Scientist: The target is an AAA family ATPase from Pseudomonadota, possibly just one domain: MNTAPYRRINVVGAPGSGSTTLGRALSVQLGFGFADADSFYWKLTAPPFKEKYDPEVRLKMLLAELTSSHASIVSGSVCGWGSELEDAFDLVIFLSLPTDLRLQRIEAREISLFGCADPAFMAWSAQYEQGQLPGRSRARHEAWLKSRRCRVLRFEQDQAIEDRVQEIIELISPAV

The starting design is an 86-residue minibinder: MKSEEEKLREIVRKFLEYLEENPYNSFPLFRMLYFLDKIAESPENSEEVKKLAKKLFEALKEFDGYRLKSKGDFEELVEEIREVLE

Backbone model:
């Protein structure tokens, strides 16, 4: 598979849009390295989601991971992490969904995994389009995408991961 | 009627199936650890359920090294959790 010049790809999207799943599936198909940015953002504490890595530390960690392979995919937002990382990508893929579908998918995942959906978590998740979530809002993602100098691909519909992977590969492969 | 302990074991067994298909998805792992911590720290839960939740939390947090690609064999980590579930 020839995807030159696309060797450093960021897959980012609204919560519940499947950006990590897509990023991993692409990395397998292309033989690229893979990292989830959220893994470098949150320290594992009891309870989780209480402590962040120091910004300089997480930037160094993720940048090292991005450059450890000849070609790499990073899932998740890196907005505000630092220009060395933010400007390192040759391609950004943005996933979004209509709000009601996005929240249905988040709820279904919570019920599938835990037998219930936490009302506080669902309320928090619902704020993405309103621009009220710290560091993660539609408006912030849109502004960041507009400032990219690389190619940006956008997908707004729910689609099977395998079909999406094939579509992206066709879009980024050289013409035969 | 399943006991609270068996309900918890079943939830974690299903989560292991999810991990096998989604080994790098850090957010669901953190959500499961959050769920287990709430059970372990909740005074209304029985001591048996709290002890199980804490054991499962400790075993599942070993995936932190795998998700950061710093250590671990995925199959060995899954097997460690299965031993706790027995």
């Amino acid at each position: 598979m020839n995807t030159a010049p696309y060797r450093r790809i960021n897959v980012v999207g609204a919560p519940g849009s499947g950006s990590t799943t897509l990023g991993r599936a692409l990395s397998v198909q292309l033989g690229f390295g893979f990292a989830d940015a959220d893994s470098f953002y949150w320290k594992l504490t009891a309870p989780p989601f209480k402590e962040k890595y120091d910004p300089e530390v997480r930037l160094k960690m993720l940048l090292a991971e991005l450059t450890s392979s000849h070609a790499s995919i990073v899932s998740g937002s890196v907005c505000g992490w630092g220009s060395e990382l933010e400007d390192a990508f040759d391609l950004v893929i943005f996933l979004s969904l209509p709000t009601d579908l996005r929240l249905q998918r988040i709820e279904a995942r919570e019920i599938s995994l835990f037998g219930c959906a936490d009302p506080a978590f669902m309320a928090w998740s619902a704020q993405y389009e309103q621009g009220q979530l710290p560091g993660r809002s539609r408006a912030r993602h849109e502004a960041w995408l507009k400032s990219r100098r690389c190619r940006v691909l956008r997908f707004e519909q729910d689609q099977a991961i395998e079909d999406r992977v094939q579509e992206i590969i066709e879009l980024i492969s050289p013409a035969v | 009627m399943k006991s609270e302990e068996e309900k918890l074991r079943e939830i974690v067994r299903k989560f292991l199936e999810y991990l096998e298909e989604n080994p790098y998805n850090s957010f669901p792992l953190f959500r499961m650890l959050y769920f287990l911590d709430k059970i372990a720290e909740s005074p209304e839960n029985s001591e048996e359920v709290k002890k199980l939740a804490k054991k499962l939390f400790e075993a599942l947090k070993e995936f932190d090294g795998y998700r950061l690609k710093s250590k671990g064999d995925f199959e060995e980590l899954v097997e460690e959790i299965r031993e706790v579930l027995e």

Where do they meet?

Colleague: Every structure here is modelled, and each verdict on binding is predicted from that model, not measured. The binder's helix 2 lies against target D36, S39, E110, F114, F121 and the loop from W42 to F49. Helix 1 meets target L113 and F114, the following loop reaches target R24 and F34, and helix 3 touches target L44 and A46.

Scientist: Taking that as the current lead, do the binder replacements N22->W, P23->Q and R31->V help or hurt?

Colleague: They hurt predicted binding badly. No reliable bound arrangement emerges. R31, in helix 2, normally lies against target F49, F114 and F121 and forms a salt bridge with E110. Valine lacks that reach and charge, though the two loop replacements could also matter.

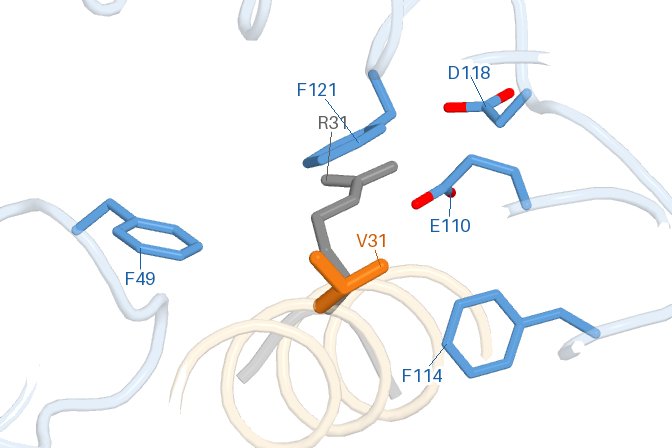
R31->V near target F49, E110, F114 and F121, with the old side chain gray, the new one orange and target residues blue. Dashes in these pictures mark polar contacts in a single prediction; the description keeps to bonds found in a majority of the models.

Scientist: Tell me plainly whether F27->Y, R31->M and D37->V help or harm binding.

Colleague: They harm it severely in the prediction. The model cannot place this binder with confidence. In the current lead, F27 touches target F49 and F121, and D37 touches target P47. Losing R31 is again a suspect, but three helix 2 positions change together.

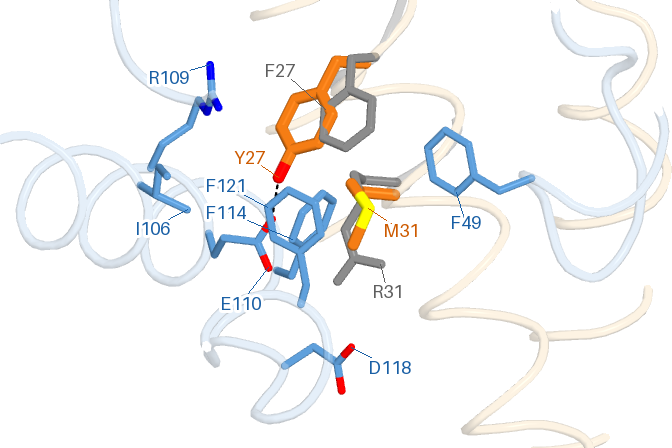
F27->Y and R31->M near target F49, E110, F114 and F121.

Scientist: Do P23->Q, Y24->K and R67->T impair binding?

Colleague: Yes, predicted binding is impaired. Binder loop positions 23 and 24 both leave target R24, and position 67 in helix 3 loses its faint touch on target L44. Lysine still reaches target F34, but its positive charge may sit poorly near that arginine.

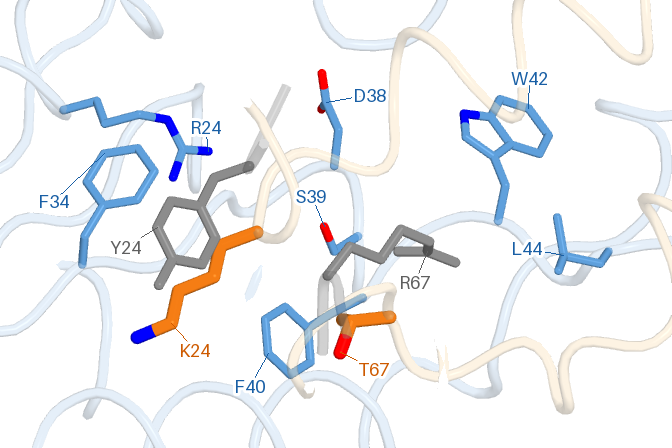
Y24->K and R67->T near target R24, F34 and L44.

Scientist: True or false: F30->D with F57->L would boost affinity.

Colleague: False; predicted affinity goes down. F30 in helix 2 nestles against target W42, L44 and F49, whereas aspartate meets only P48 and F49. In helix 3, L57 just grazes target A46. Putting charge into a greasy patch probably costs something, though neither replacement is isolated.

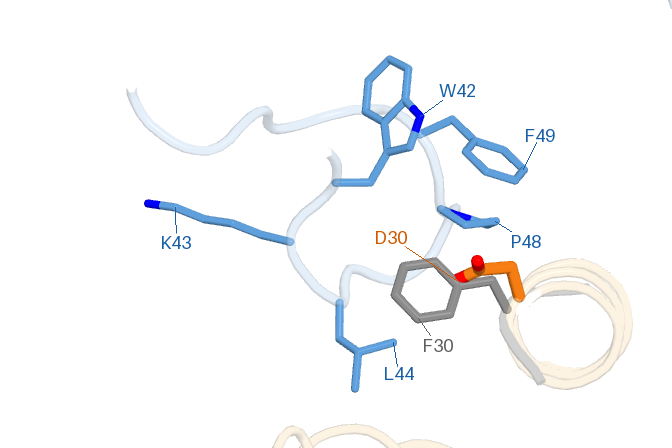
F30->D near target W42, L44, P48 and F49.

Scientist: Could you say whether N25->L, F35->K and K69->M are favourable?

Colleague: No, they are predicted to be unfavourable. In the binder's loops, position 25 leaves target T20 and position 69 loses its salt bridge to target E65. K35 keeps contact with target F114 and adds a hydrogen bond to its backbone, apparently too little to compensate.

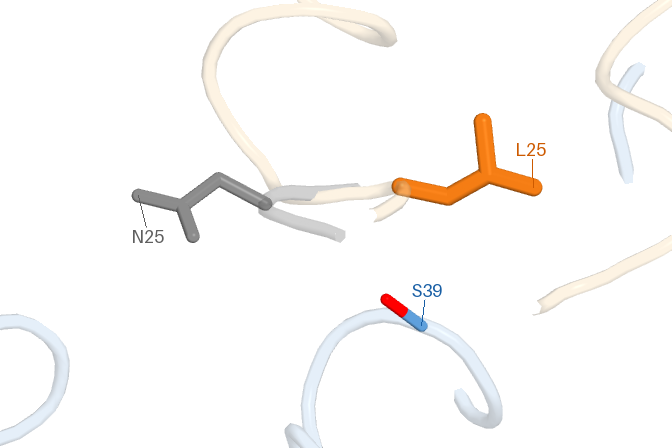
N25->L near target S39, with the old binder overlaid on the new pose.

Scientist: Are S26->M, R31->I and D64->Y harmful or helpful to the complex?

Colleague: Very harmful, by the prediction. No trustworthy pose remains. Methionine cannot reproduce S26's side-chain hydrogen bonds to target D36 and S39, and tyrosine adds bulk where D64 meets target L44. Each trial removing R31 has ended this way, which suggests it matters without isolating it.

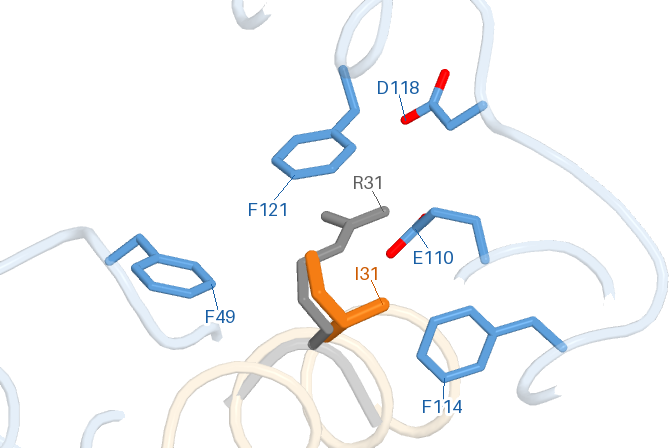
R31->I overlaid on the earlier pose, near target F49, E110, F114 and F121.

Scientist: Does L68->M help or hurt?

Colleague: Neither; predicted binding is about level. Neither side chain holds a steady target contact from this helix 3 position. Binder K69 loses its salt bridge to target E65, so that pairing seems dispensable. The starting design remains the current lead.

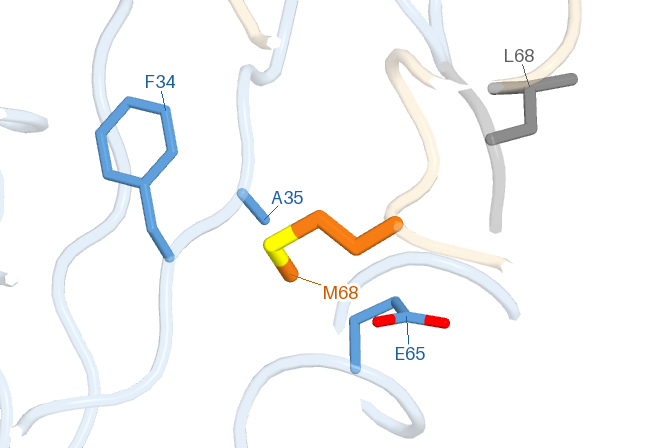
L68->M near target F34, A35 and E65, with the old binder overlaid on the new pose.

Scientist: Tell me plainly whether I11->F helps or harms.

Colleague: It harms predicted binding. I11 in helix 1 rests on target F114, and phenylalanine touches L113 as well. The contacts don't explain the decline.

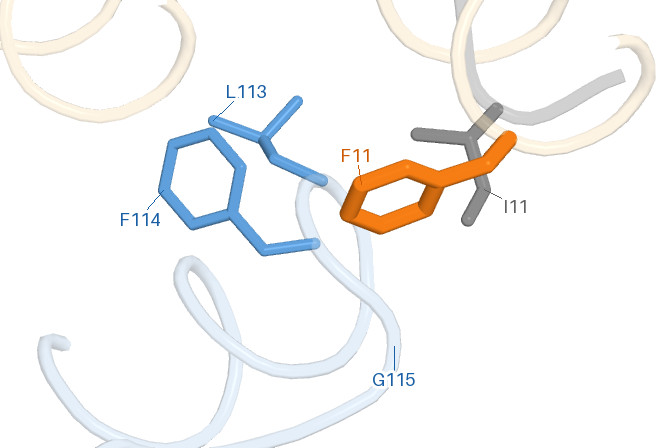
I11->F near target L113, F114 and G115.

Scientist: Does D37->W with R67->L impair binding?

Colleague: No, predicted binding improves, and this becomes the current lead. D37 in helix 2 touches only target P47, while tryptophan covers A46 too. A broad ring plausibly suits that nonpolar loop better than a carboxylate. Binder F57 also gains target P48. L67 only brushes target S39, but its share cannot be separated.

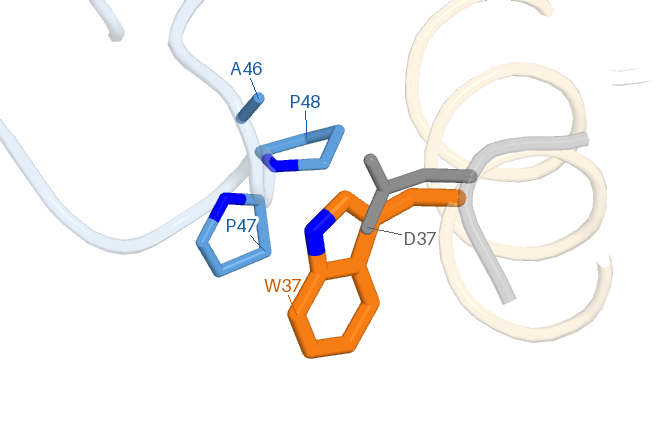
D37->W near target A46, P47 and P48.

Scientist: True or false: adding D64->E would boost affinity.

Colleague: True, predicted affinity goes up, and the replacement is kept. Both acids rest against target L44 from helix 3, but glutamate also hydrogen-bonds to L44's backbone and to target Y53. The charge is unchanged, so the extra methylene probably supplies the necessary reach.

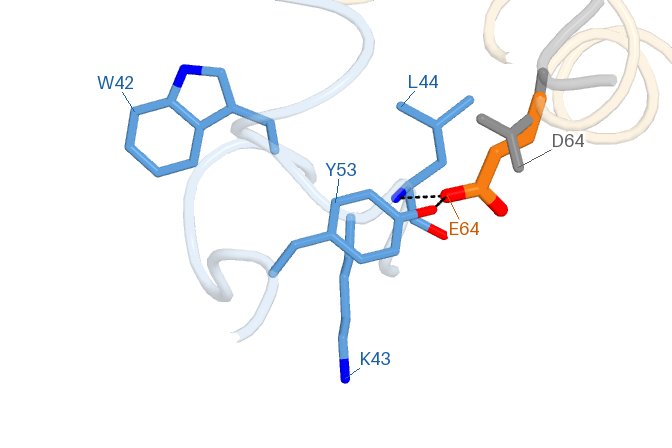
D64->E near target L44 and Y53.

Scientist: Would Y24->E, F27->M and F30->I be favourable?

Colleague: Yes, favourable in the prediction, so all three join the current lead. E24 keeps tyrosine's contact with target F34 and adds a salt bridge to target R24. M27 trades target F121 for D38 while keeping F49. I30 lets go of target D38 but retains W42, L44 and F49. Matching charges while preserving greasy contacts is a plausible reason, though the credit belongs to the set.

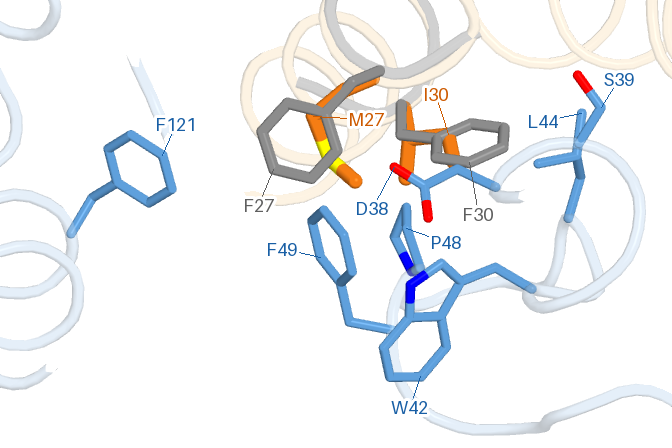
F30->I and F27->M near target D38, W42, L44, F49 and F121.

Scientist: Is S26->T with F57->V harmful or helpful?

Colleague: Harmful, according to the model. Threonine keeps serine's hydrogen bonds to target D36 and S39. F57 lies against target A46 and P48, whereas valine scarcely reaches A46. That lost packing may be responsible, although threonine isn't cleared.

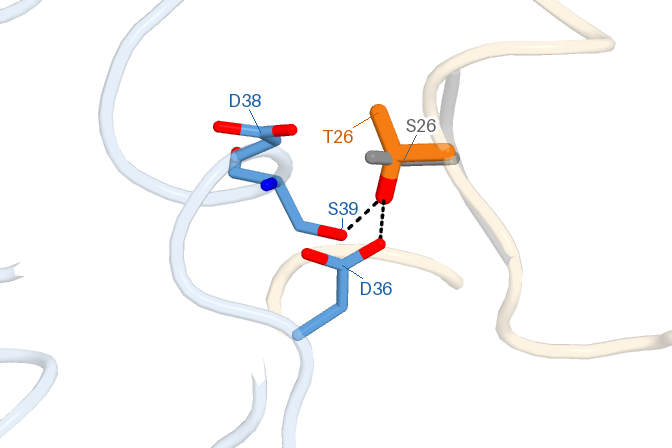
S26->T near target D36, D38 and S39.

Scientist: Does S26->R alone help or hurt?

Colleague: It hurts predicted binding greatly. This helix 2 position keeps its backbone hydrogen bond to target D36 but loses its side-chain bonds to D36 and S39. Binder E24's salt bridge to target R24 also disappears. Arginine may be too large here, shifting the neighbouring loop.

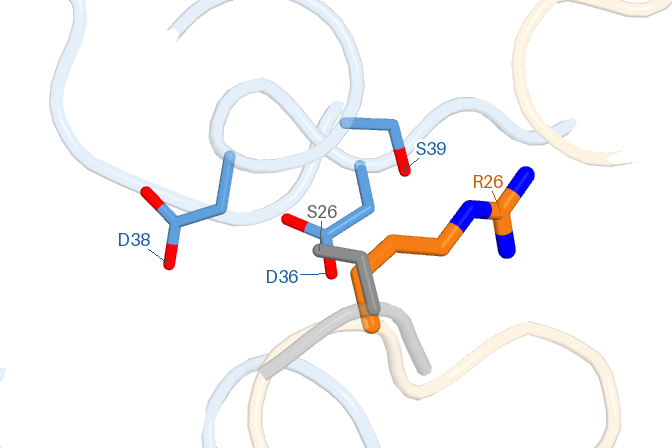
S26->R near target D36, D38 and S39.

Scientist: Plainly, does S26->A help or harm?

Colleague: Neither, really; predicted binding is about the same, and the current lead keeps serine. Alanine also gives up the side-chain hydrogen bonds, while retaining the backbone bond to target D36 and fitting against D38 and S39. Small size therefore seems more important than the hydroxyl.

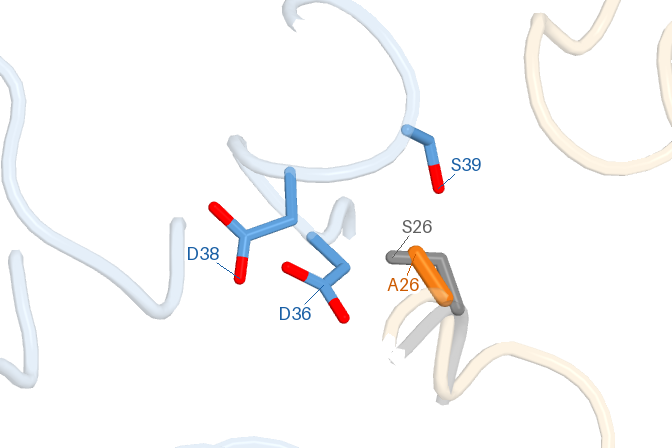
S26->A near target D36, D38 and S39.

Scientist: Do E24->Q, P28->Q and S70->N impair binding?

Colleague: Yes, modelled binding is impaired. Neutral Q24 still touches target F34 but loses the salt bridge to target R24, a likely contributor. In helix 2, Q28 meets target R109 and L113, where proline only skims L113 and F114. Binder loop position 70 has no lasting contact either way.

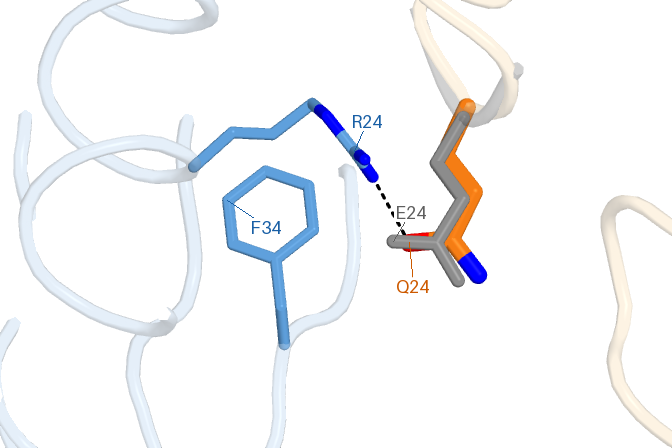
E24->Q near target R24 and F34.

Scientist: Is L33->E with E64->M harmful or helpful?

Colleague: Strongly harmful, as predicted by the model. L33 in helix 2 leans on target L44, while glutamate there merely grazes target P48. M64 still touches target L44 but cannot make glutamate's hydrogen bonds. Binder M27 and I30 also lose target F49 and W42, respectively. Either replacement could be unsettling this patch.

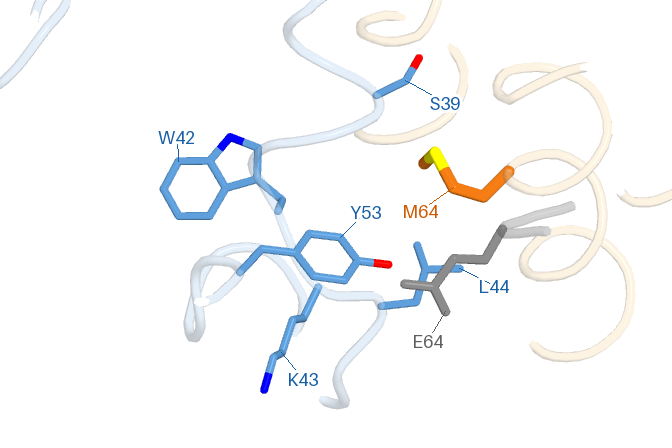
E64->M near target S39, L44 and Y53.

Scientist: Which design comes out best overall?

Colleague: The one carrying Y24->E, F27->M, F30->I, D37->W, D64->E and R67->L, with a confidently modelled interface and far better predicted binding than the start: MKSEEEKLREIVRKFLEYLEENPENSMPLIRMLYFLWKIAESPENSEEVKKLAKKLFEALKEFEGYLLKSKGDFEELVEEIREVLE

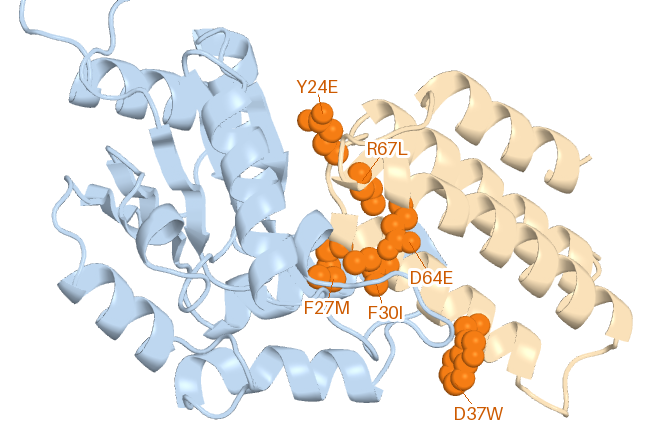
The whole final complex, with the target pale blue, the binder pale orange and side chains that differ from the start as orange spheres.

Scientist: What does this target want from a binder?

Colleague: The predictions favour nonpolar cover for the target's W42 to F49 loop, supplied by binder M27, I30, L33, W37 and F57. Around it they favour glutamate at 64 for target Y53 and the L44 backbone, an acid at 24 facing target R24, and arginine at 31 spanning target E110 and the nearby aromatic rings. Position 26 suits a small residue, serine or alanine.

They disfavour arginine at 26 and phenylalanine at 11. Those findings and the gain at 64 come from single replacements. Combined trials suggest, less firmly, avoiding acids at 30 or 33, a smaller side chain at 57, and the loss of R31, E24 or E64.